# Interface mutations in a minibinder against an Anoxybacillus DUF2507 protein

The target is a DUF2507 domain-containing protein from Anoxybacillus.

Target sequence: MSGYEQWKQTNISAFSDFLFRQELLPNLFGKETPFILYWAGKELARKYPLATLDDIVAFFEQAGWGNLSLLEEKKDQCDLQLDGSLVAMRFDFGGECTFQLEAGFLAQQFEQQKGYVTEAFEQQKRRAKTVLFTVKWDRKDES

Starting binder sequence: GPTRRELRLRRHVRRLAEVANSLLDRHGPPVVTALIVQIGSWKGVPDDDARRAVAEVLVERAQ

This is the structural model for those sequences.
């Protein structure tokens, strides 16, 4: 097996994602799961640095995280929407779920691309079955 | 006074102590120390600072 292109092109059951995200990780980390995933997402972005927003959108699709689209870009903020069938299934299942892994990944990607300390916030729109990510950087805090 | 980077490090160490305290409800000290050192490294927290954060939580819990 050469490189990870085969991994990007191979599909697996959504149940595999459910088992890790909804069963195993919460069992290991309890209430701290969202926080740990946020920092883990930043580390993942450091290992997989991307050059553009389009590359990030493609990565989300390849990773099975969902369809990411740009809603609005401001001076110090970018609003992104996440949706898709797997996202909808996570909301349909009910209970608590977290998108902090994705938020941390986004924050670090934007930080690497723009050079400013960046954080990201998720807002779950459960009726719409979408997630709003608000990615904010501080233009006075170079990284 | 302290730099922005120093202030961020202090905030990260305090947050790691909180996470350590929570994880100690589920896991023993050697496992929690390994986890906190690893998690801290994702944000550039030096290993010794992460270990100290866990050690301080352990001392506090023993009281």
């Amino acid at each position: 097996m050469s490189g990870y292109e085969q991994w990007k092109q191979t599909n697996i059951s959504a149940f595999s994602d459910f088992l890790f995200r909804q069963e195993l990780l919460p069992n290991l980390f309890g209430k701290e799961t969202p926080f740990i995933l946020y920092w883990a997402g930043k580390e993942l972005a450091r290992k997989y640095p991307l050059a553009t927003l389009d590359d990030i959108v493609a990565f989300f699709e390849q990773a099975g995280w969902g369809n990411l689209s740009l809603l609005e870009e401001k001076k110090d903020q970018c609003d992104l929407q996440l949706d898709g069938s797997l996202v909808a299934m996570r909301f349909d299942f009910g209970g608590e779920c977290t998108f902090q892994l994705e938020a941390g990944f986004l924050a670090q990607q934007f930080e690497q691309q723009k050079g400013y300390v960046t954080e990201a916030f998720e807002q779950q729109k459960r009726r719409a079955k979408t997630v709003l990510f608000t990615v904010k950087w501080d233009r006075k805090d170079e990284s | 006074g302290p730099t922005r980077r120093e202030l961020r490090l202090r905030r990260h160490v305090r947050r790691l102590a909180e996470v350590a305290n929570s994880l100690l409800d589920r896991h023993g000290p050697p496992v929690v120390t390994a986890l906190i050192v690893q998690i801290g490294s994702w944000k550039g927290v030096p290993d010794d600072d992460a270990r100290r954060a866990v050690a301080e939580v352990l001392v506090e819990r023993a009281q």

Every gain, loss or lack of change described here, like every structure, is estimated by computation rather than measured.

## The two contacting helices

Step 1 changes the binder from R to Y at position 4, R to K at position 15 and K to I at position 43, giving a large predicted loss. On the first helix, Y4 rests against target V117 and D141 but gives up the arginine's salt bridge to D138, and binder R8 loses its bridge to D141. K15 still pairs with target E32, and I43 still touches target W39. The missing charge pairs are a plausible cause, although no mutation is tested alone.

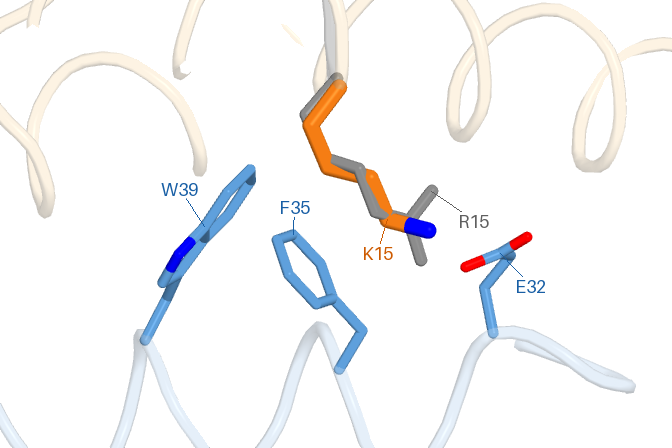
R to K at position 15 beside target E32, F35 and W39, with the old side chain gray, the new one orange and target residues blue. Throughout, dashed lines are the polar contacts of just the one model drawn; the text goes by what most predictions agree on, which may be fewer bonds.

Step 2 makes I to W at position 39 and K to L at position 43, both on the second helix, and is inferior by the score to the starting design. The new tryptophan reaches target F29 as well as I36 and W39, while L43 removes a positive charge near target K42. However, binder H12 leaves target W39 and binder R15 loses its bridge to target E32, suggesting that the added bulk unsettles the first helix.

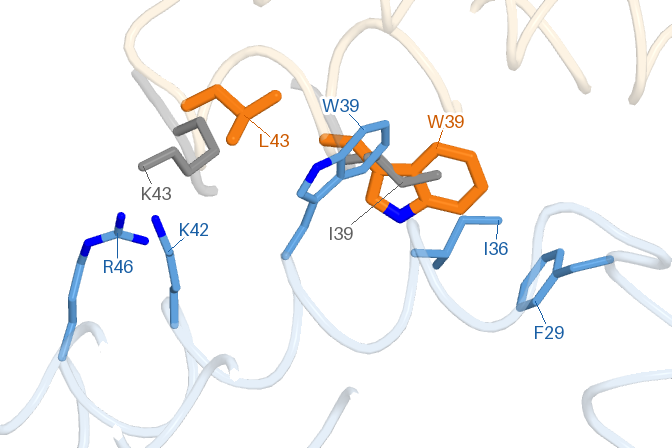
I to W at position 39 and K to L at position 43, with target F29, I36, W39 and K42.

In step 3, R to S at position 8, E to A at position 18 and I to L at position 39 yield a much poorer predicted binder. Originally R8 pairs with target D141, E18 only grazes E32, and I39 lies against I36 and W39. Serine cannot preserve that charge pair, but the variant has no reliable placement from which to read new contacts.

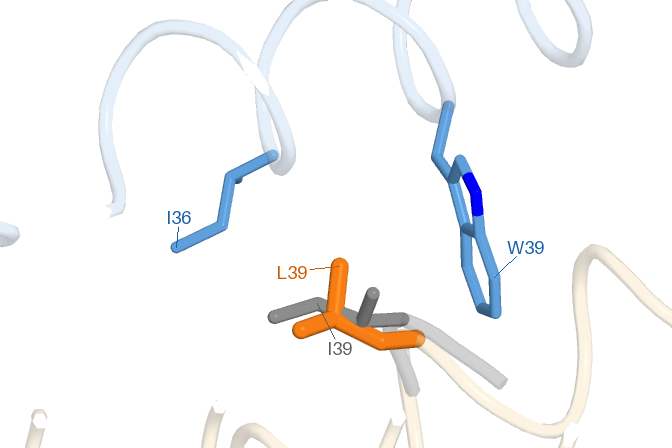
I to L at position 39, with target I36 and W39.

Step 4 combines L to F at position 23, L to M at position 35 and W to H at position 42, and is far inferior by the score. Both leucines meet target F29, while binder W42 covers target W39, A40 and E43. Histidine offers a smaller, more polar surface, which may matter, though the new complex is too uncertain to interpret.

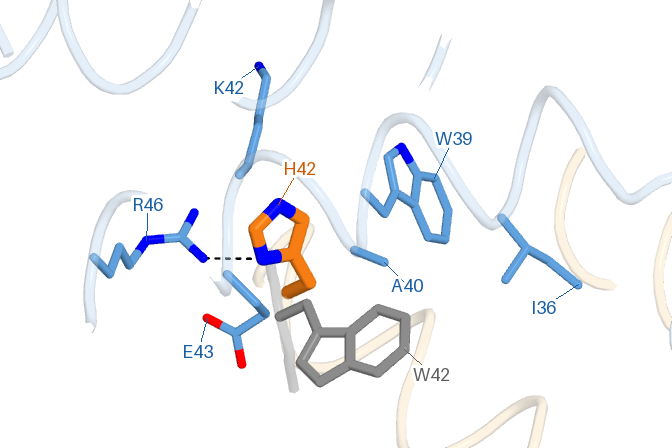
W to H at position 42, with target W39, A40, E43 and R46.

Step 5 introduces R to Q at position 4, R to H at position 8 and R to Q at position 15, and the predicted loss is large. These arginines pair with target D138, D141 and E32, respectively. Their largely neutral replacements cannot supply the same attraction, which may explain why no dependable arrangement emerges.

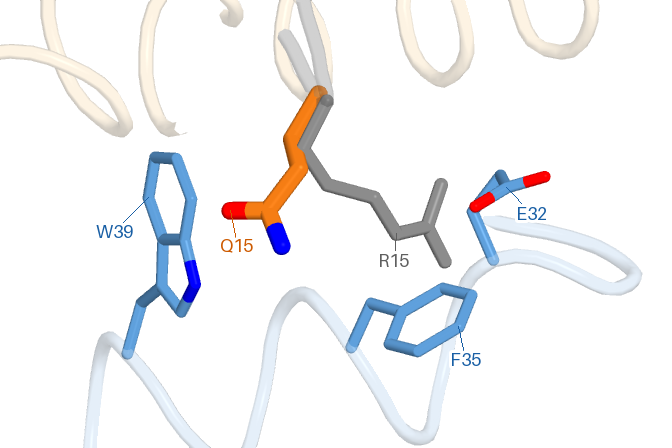
R to Q at position 15, with target E32, F35 and W39.

With R to V at position 15, L to R at position 16 and R to L at position 26, step 6 produces a far poorer predicted binder. Its position on the target is unresolved. Chemically, the mutations remove the partners of target E32 and the N27 backbone, and put a charge where leucine lay against target W39. The starting sequence remains the best design so far.

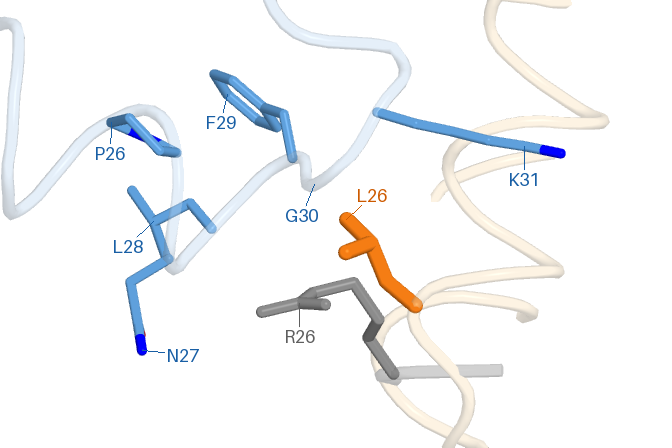
R to L at position 26 near target N27 and G30, with the variant overlaid on the earlier design's pose.

## The backbone contacts and neighbouring hydrophobic surface

Step 7 makes R to K at position 26 and H to Y at position 27, giving a predicted gain. These residues sit where the binder's first helix runs into a loop, and they keep their hydrogen bonds to the backbone of target N27 and L28. K26 drops the contact with target G30, and binder V19 leaves target I36. Binder S22 acquires a hydrogen bond to target E32, which may contribute to the gain. Both mutations are carried forward.

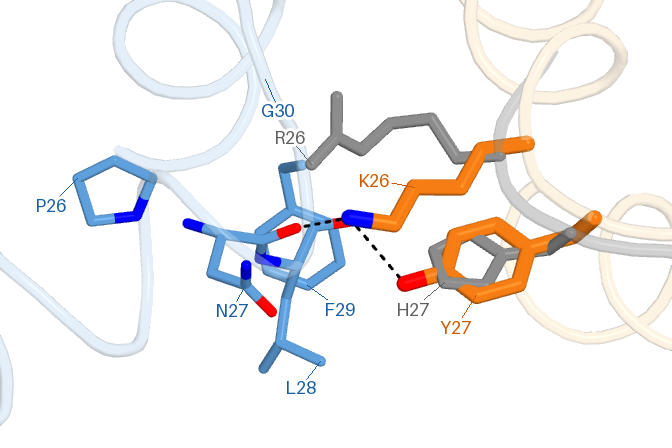
R to K at position 26 and H to Y at position 27, with target N27, L28 and G30.

Step 8 brings R to M at position 8, L to F at position 23 and Y to W at position 27, and is far inferior by the score to the best design so far. Methionine cannot maintain the bridge to target D141, and larger rings might crowd target L28 and F29. Neither explanation can be checked, because the binder is not placed with confidence.

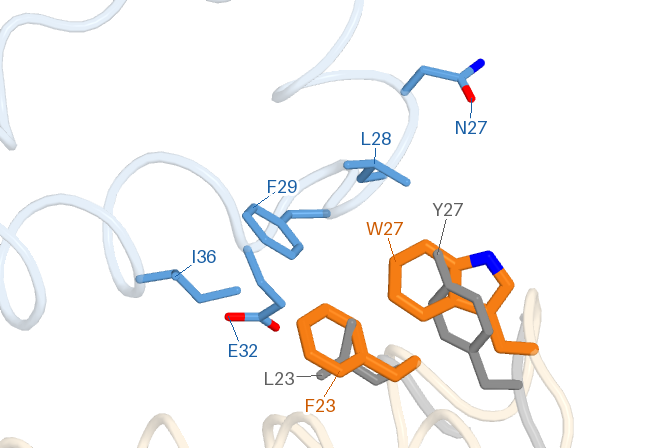
L to F at position 23 and Y to W at position 27, with target L28, F29 and E32.

In step 9, R to E at position 8 and I to Y at position 39 lead to a large predicted loss. No trustworthy complex results. Glutamate would be expected to repel target D141, the arginine's former partner, while tyrosine needs more room than isoleucine beside target I36 and W39.

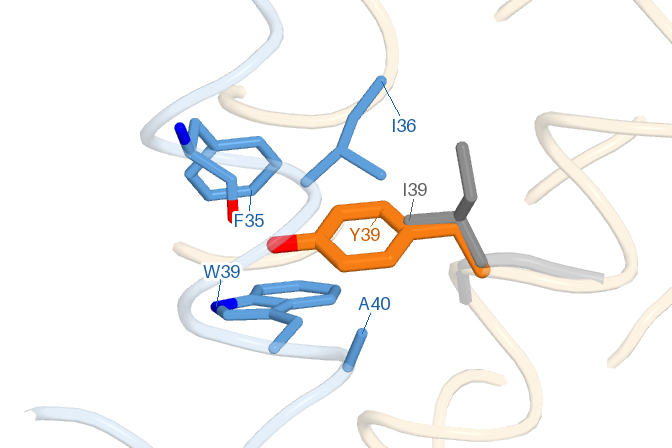
I to Y at position 39 near target F35, I36 and W39, with the variant superimposed on the earlier design's pose.

Step 10 combines K to R at position 26, L to I at position 35 and K to M at position 43, making a much better predicted binder. R26 hydrogen bonds to the backbone of target L28 as well as N27. I35 has no persistent contact, where leucine had brushed target F29. M43 lies against target F35 and W39 and removes the lysine's like charge beside target K42. Binder I39 shifts from target W39 to F35, and binder L16 also leaves W39.

A flexible, nonpolar methionine suits this aromatic surface, but its contribution cannot be separated from the others. All three mutations enter the best design so far.

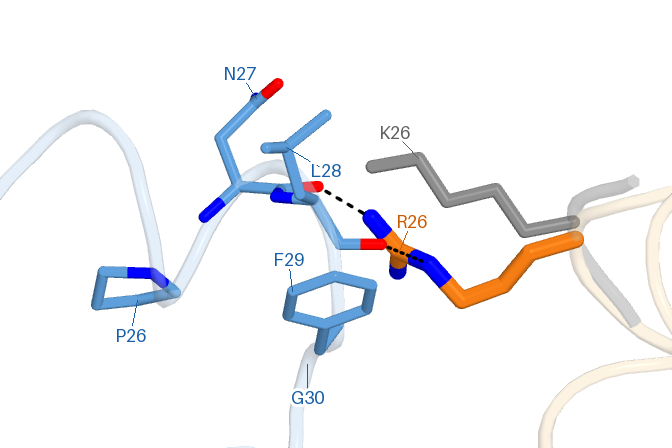
K to R at position 26, with target N27, L28 and G30.

## The target's helical face and acidic tail

Step 11 introduces R to F at position 8, R to W at position 15 and S to Q at position 22, at a large predicted loss. F8 holds no lasting contact, W15 lies on target F35 and W39, and Q22 touches target K31 and E32. Position 8 thus loses its bridge to target D141, and E32 loses both its salt bridge and its hydrogen bond. The added packing and a new bridge from binder R4 to D141 apparently do not compensate.

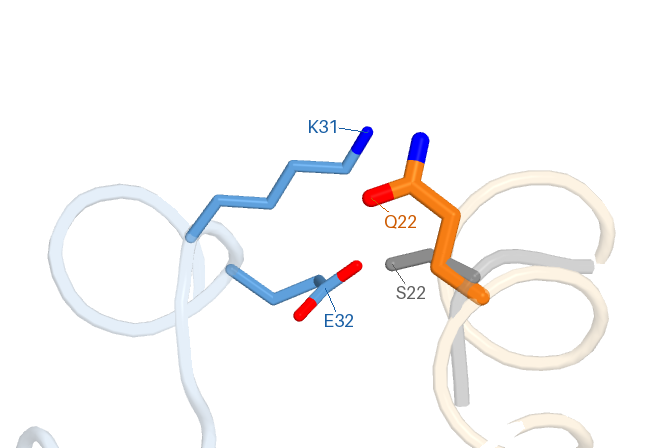
S to Q at position 22, with target K31 and E32.

Step 12, with Y to H at position 27, I to V at position 39 and D to A at position 48, is superior by the score. H27 keeps the bond to the target L28 backbone, V39 still meets target F35 and I36, and position 48 on the third helix has no consistent contact before or after. These contacts do not explain the gain. Elsewhere, binder L23 settles against target F29 and E32, and binder R26 trades its L28 bond for contact with G30, suggesting a subtle change in fit. All three mutations are retained.

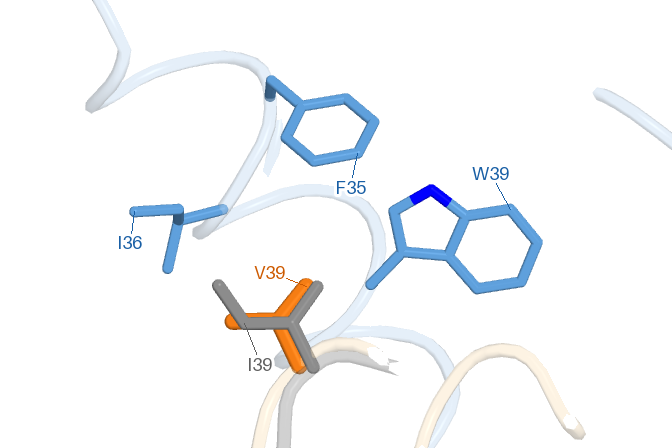
I to V at position 39, with target F35, I36 and W39.

In step 13, R to H at position 26 and M to H at position 43 give a much poorer predicted binder. The shorter H26 lets go of target N27 and G30. H43 gains hydrogen bonds to target R46 and the W39 backbone but leaves F35, and binder R4 loses its bridge to target D138. These losses seem to outweigh both the new bonds and the renewed contact of binder L16 and V39 with target W39.

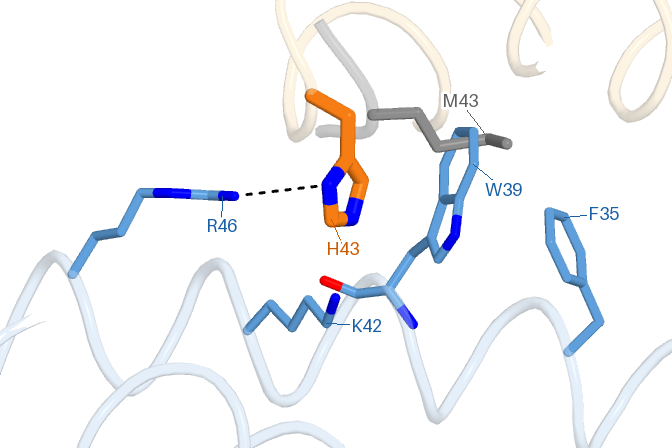
M to H at position 43, with target F35, W39, K42 and R46.

Step 14 makes H to I at position 12 and W to M at position 42, and is far inferior by the score. I12 does not maintain the histidine's contact with target W39. M42 has the same partners as the tryptophan, though it probably covers them less fully than a broad ring. Binder R4 also loses its bridge to target D138, and binder L23 leaves target E32, so the cause need not be local.

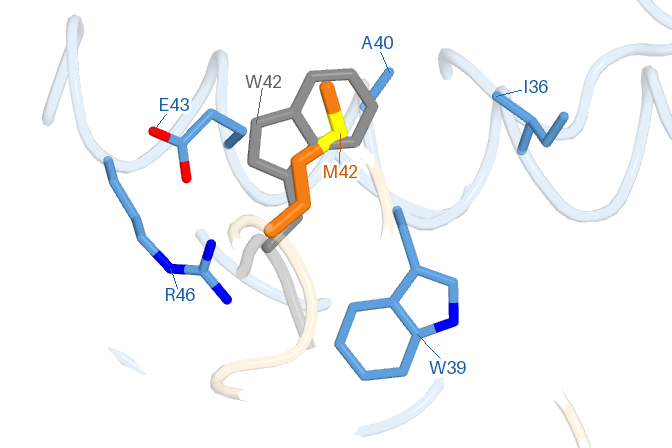
W to M at position 42, with target W39, A40, E43 and R46.

Step 15 combines I to V at position 35, W to G at position 42 and M to W at position 43, and a large predicted loss follows. The binding geometry is uncertain. Valine shortens a side chain that now reaches target F29, and tryptophan adds bulk where methionine fitted against target F35 and W39. Glycine removes the ring covering target W39, A40 and E43, and may also destabilize the second helix.

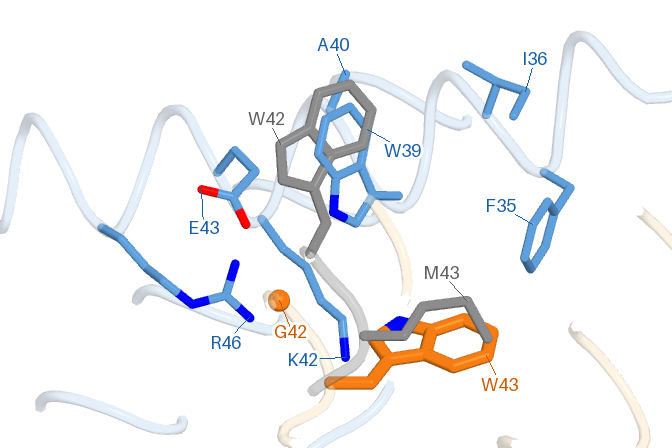
W to G at position 42 and M to W at position 43, with target F35, W39, A40 and E43.

In step 16, R to K at position 4 and M to L at position 43 produce a far poorer predicted binder. Although still positive, K4 loses the bridge to target D138 and only skims K140. L43 keeps target W39 but misses F35, and binder L23 leaves target E32. Side-chain reach and shape therefore appear to matter even when charge and hydrophobicity are conserved.

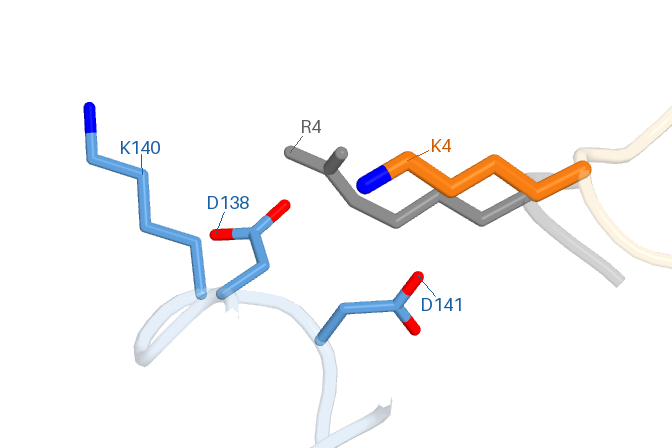
R to K at position 4, with target D138, K140 and D141.

## The interface as a whole

The best design overall comes from step 12 and is a much better predicted binder than the start, with a confidently modelled interface. Positions 26 and 27 have reverted, leaving I35, V39, M43 and A48 as its new residues.

Final binder sequence: GPTRRELRLRRHVRRLAEVANSLLDRHGPPVVTAIIVQVGSWMGVPDADARRAVAEVLVERAQ

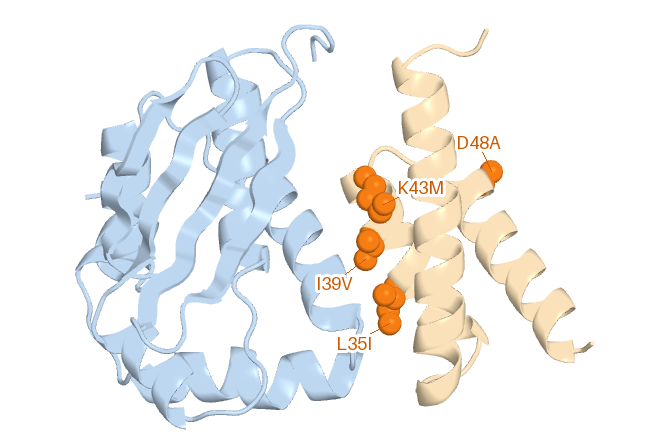
The final complex, with the target pale blue, the binder pale orange and side chains that differ from the start shown as orange spheres.

Because every step changes several residues, preferences at single positions are inferences. The predictions favor arginines at binder positions 4, 8 and 15, facing target D138, D141 and E32, with a small hydrogen-bonding serine at position 22. Along the backbone of target N27 and L28, they favor a long basic residue at position 26 and histidine or tyrosine at position 27.

On the target's hydrophobic surface of F29, F35, I36 and W39, the favored binder presents H12, the aliphatic L16, V19, L23 and I35, and a compact valine or isoleucine at position 39. It also has a broad tryptophan at position 42 and a methionine at position 43 that spans target F35 and W39. The predictions argue against replacing the acid-facing arginines, shrinking binder W42, putting large rings at positions 23 or 39, or giving position 43 a side chain that misses target F35 or brings positive charge near target K42.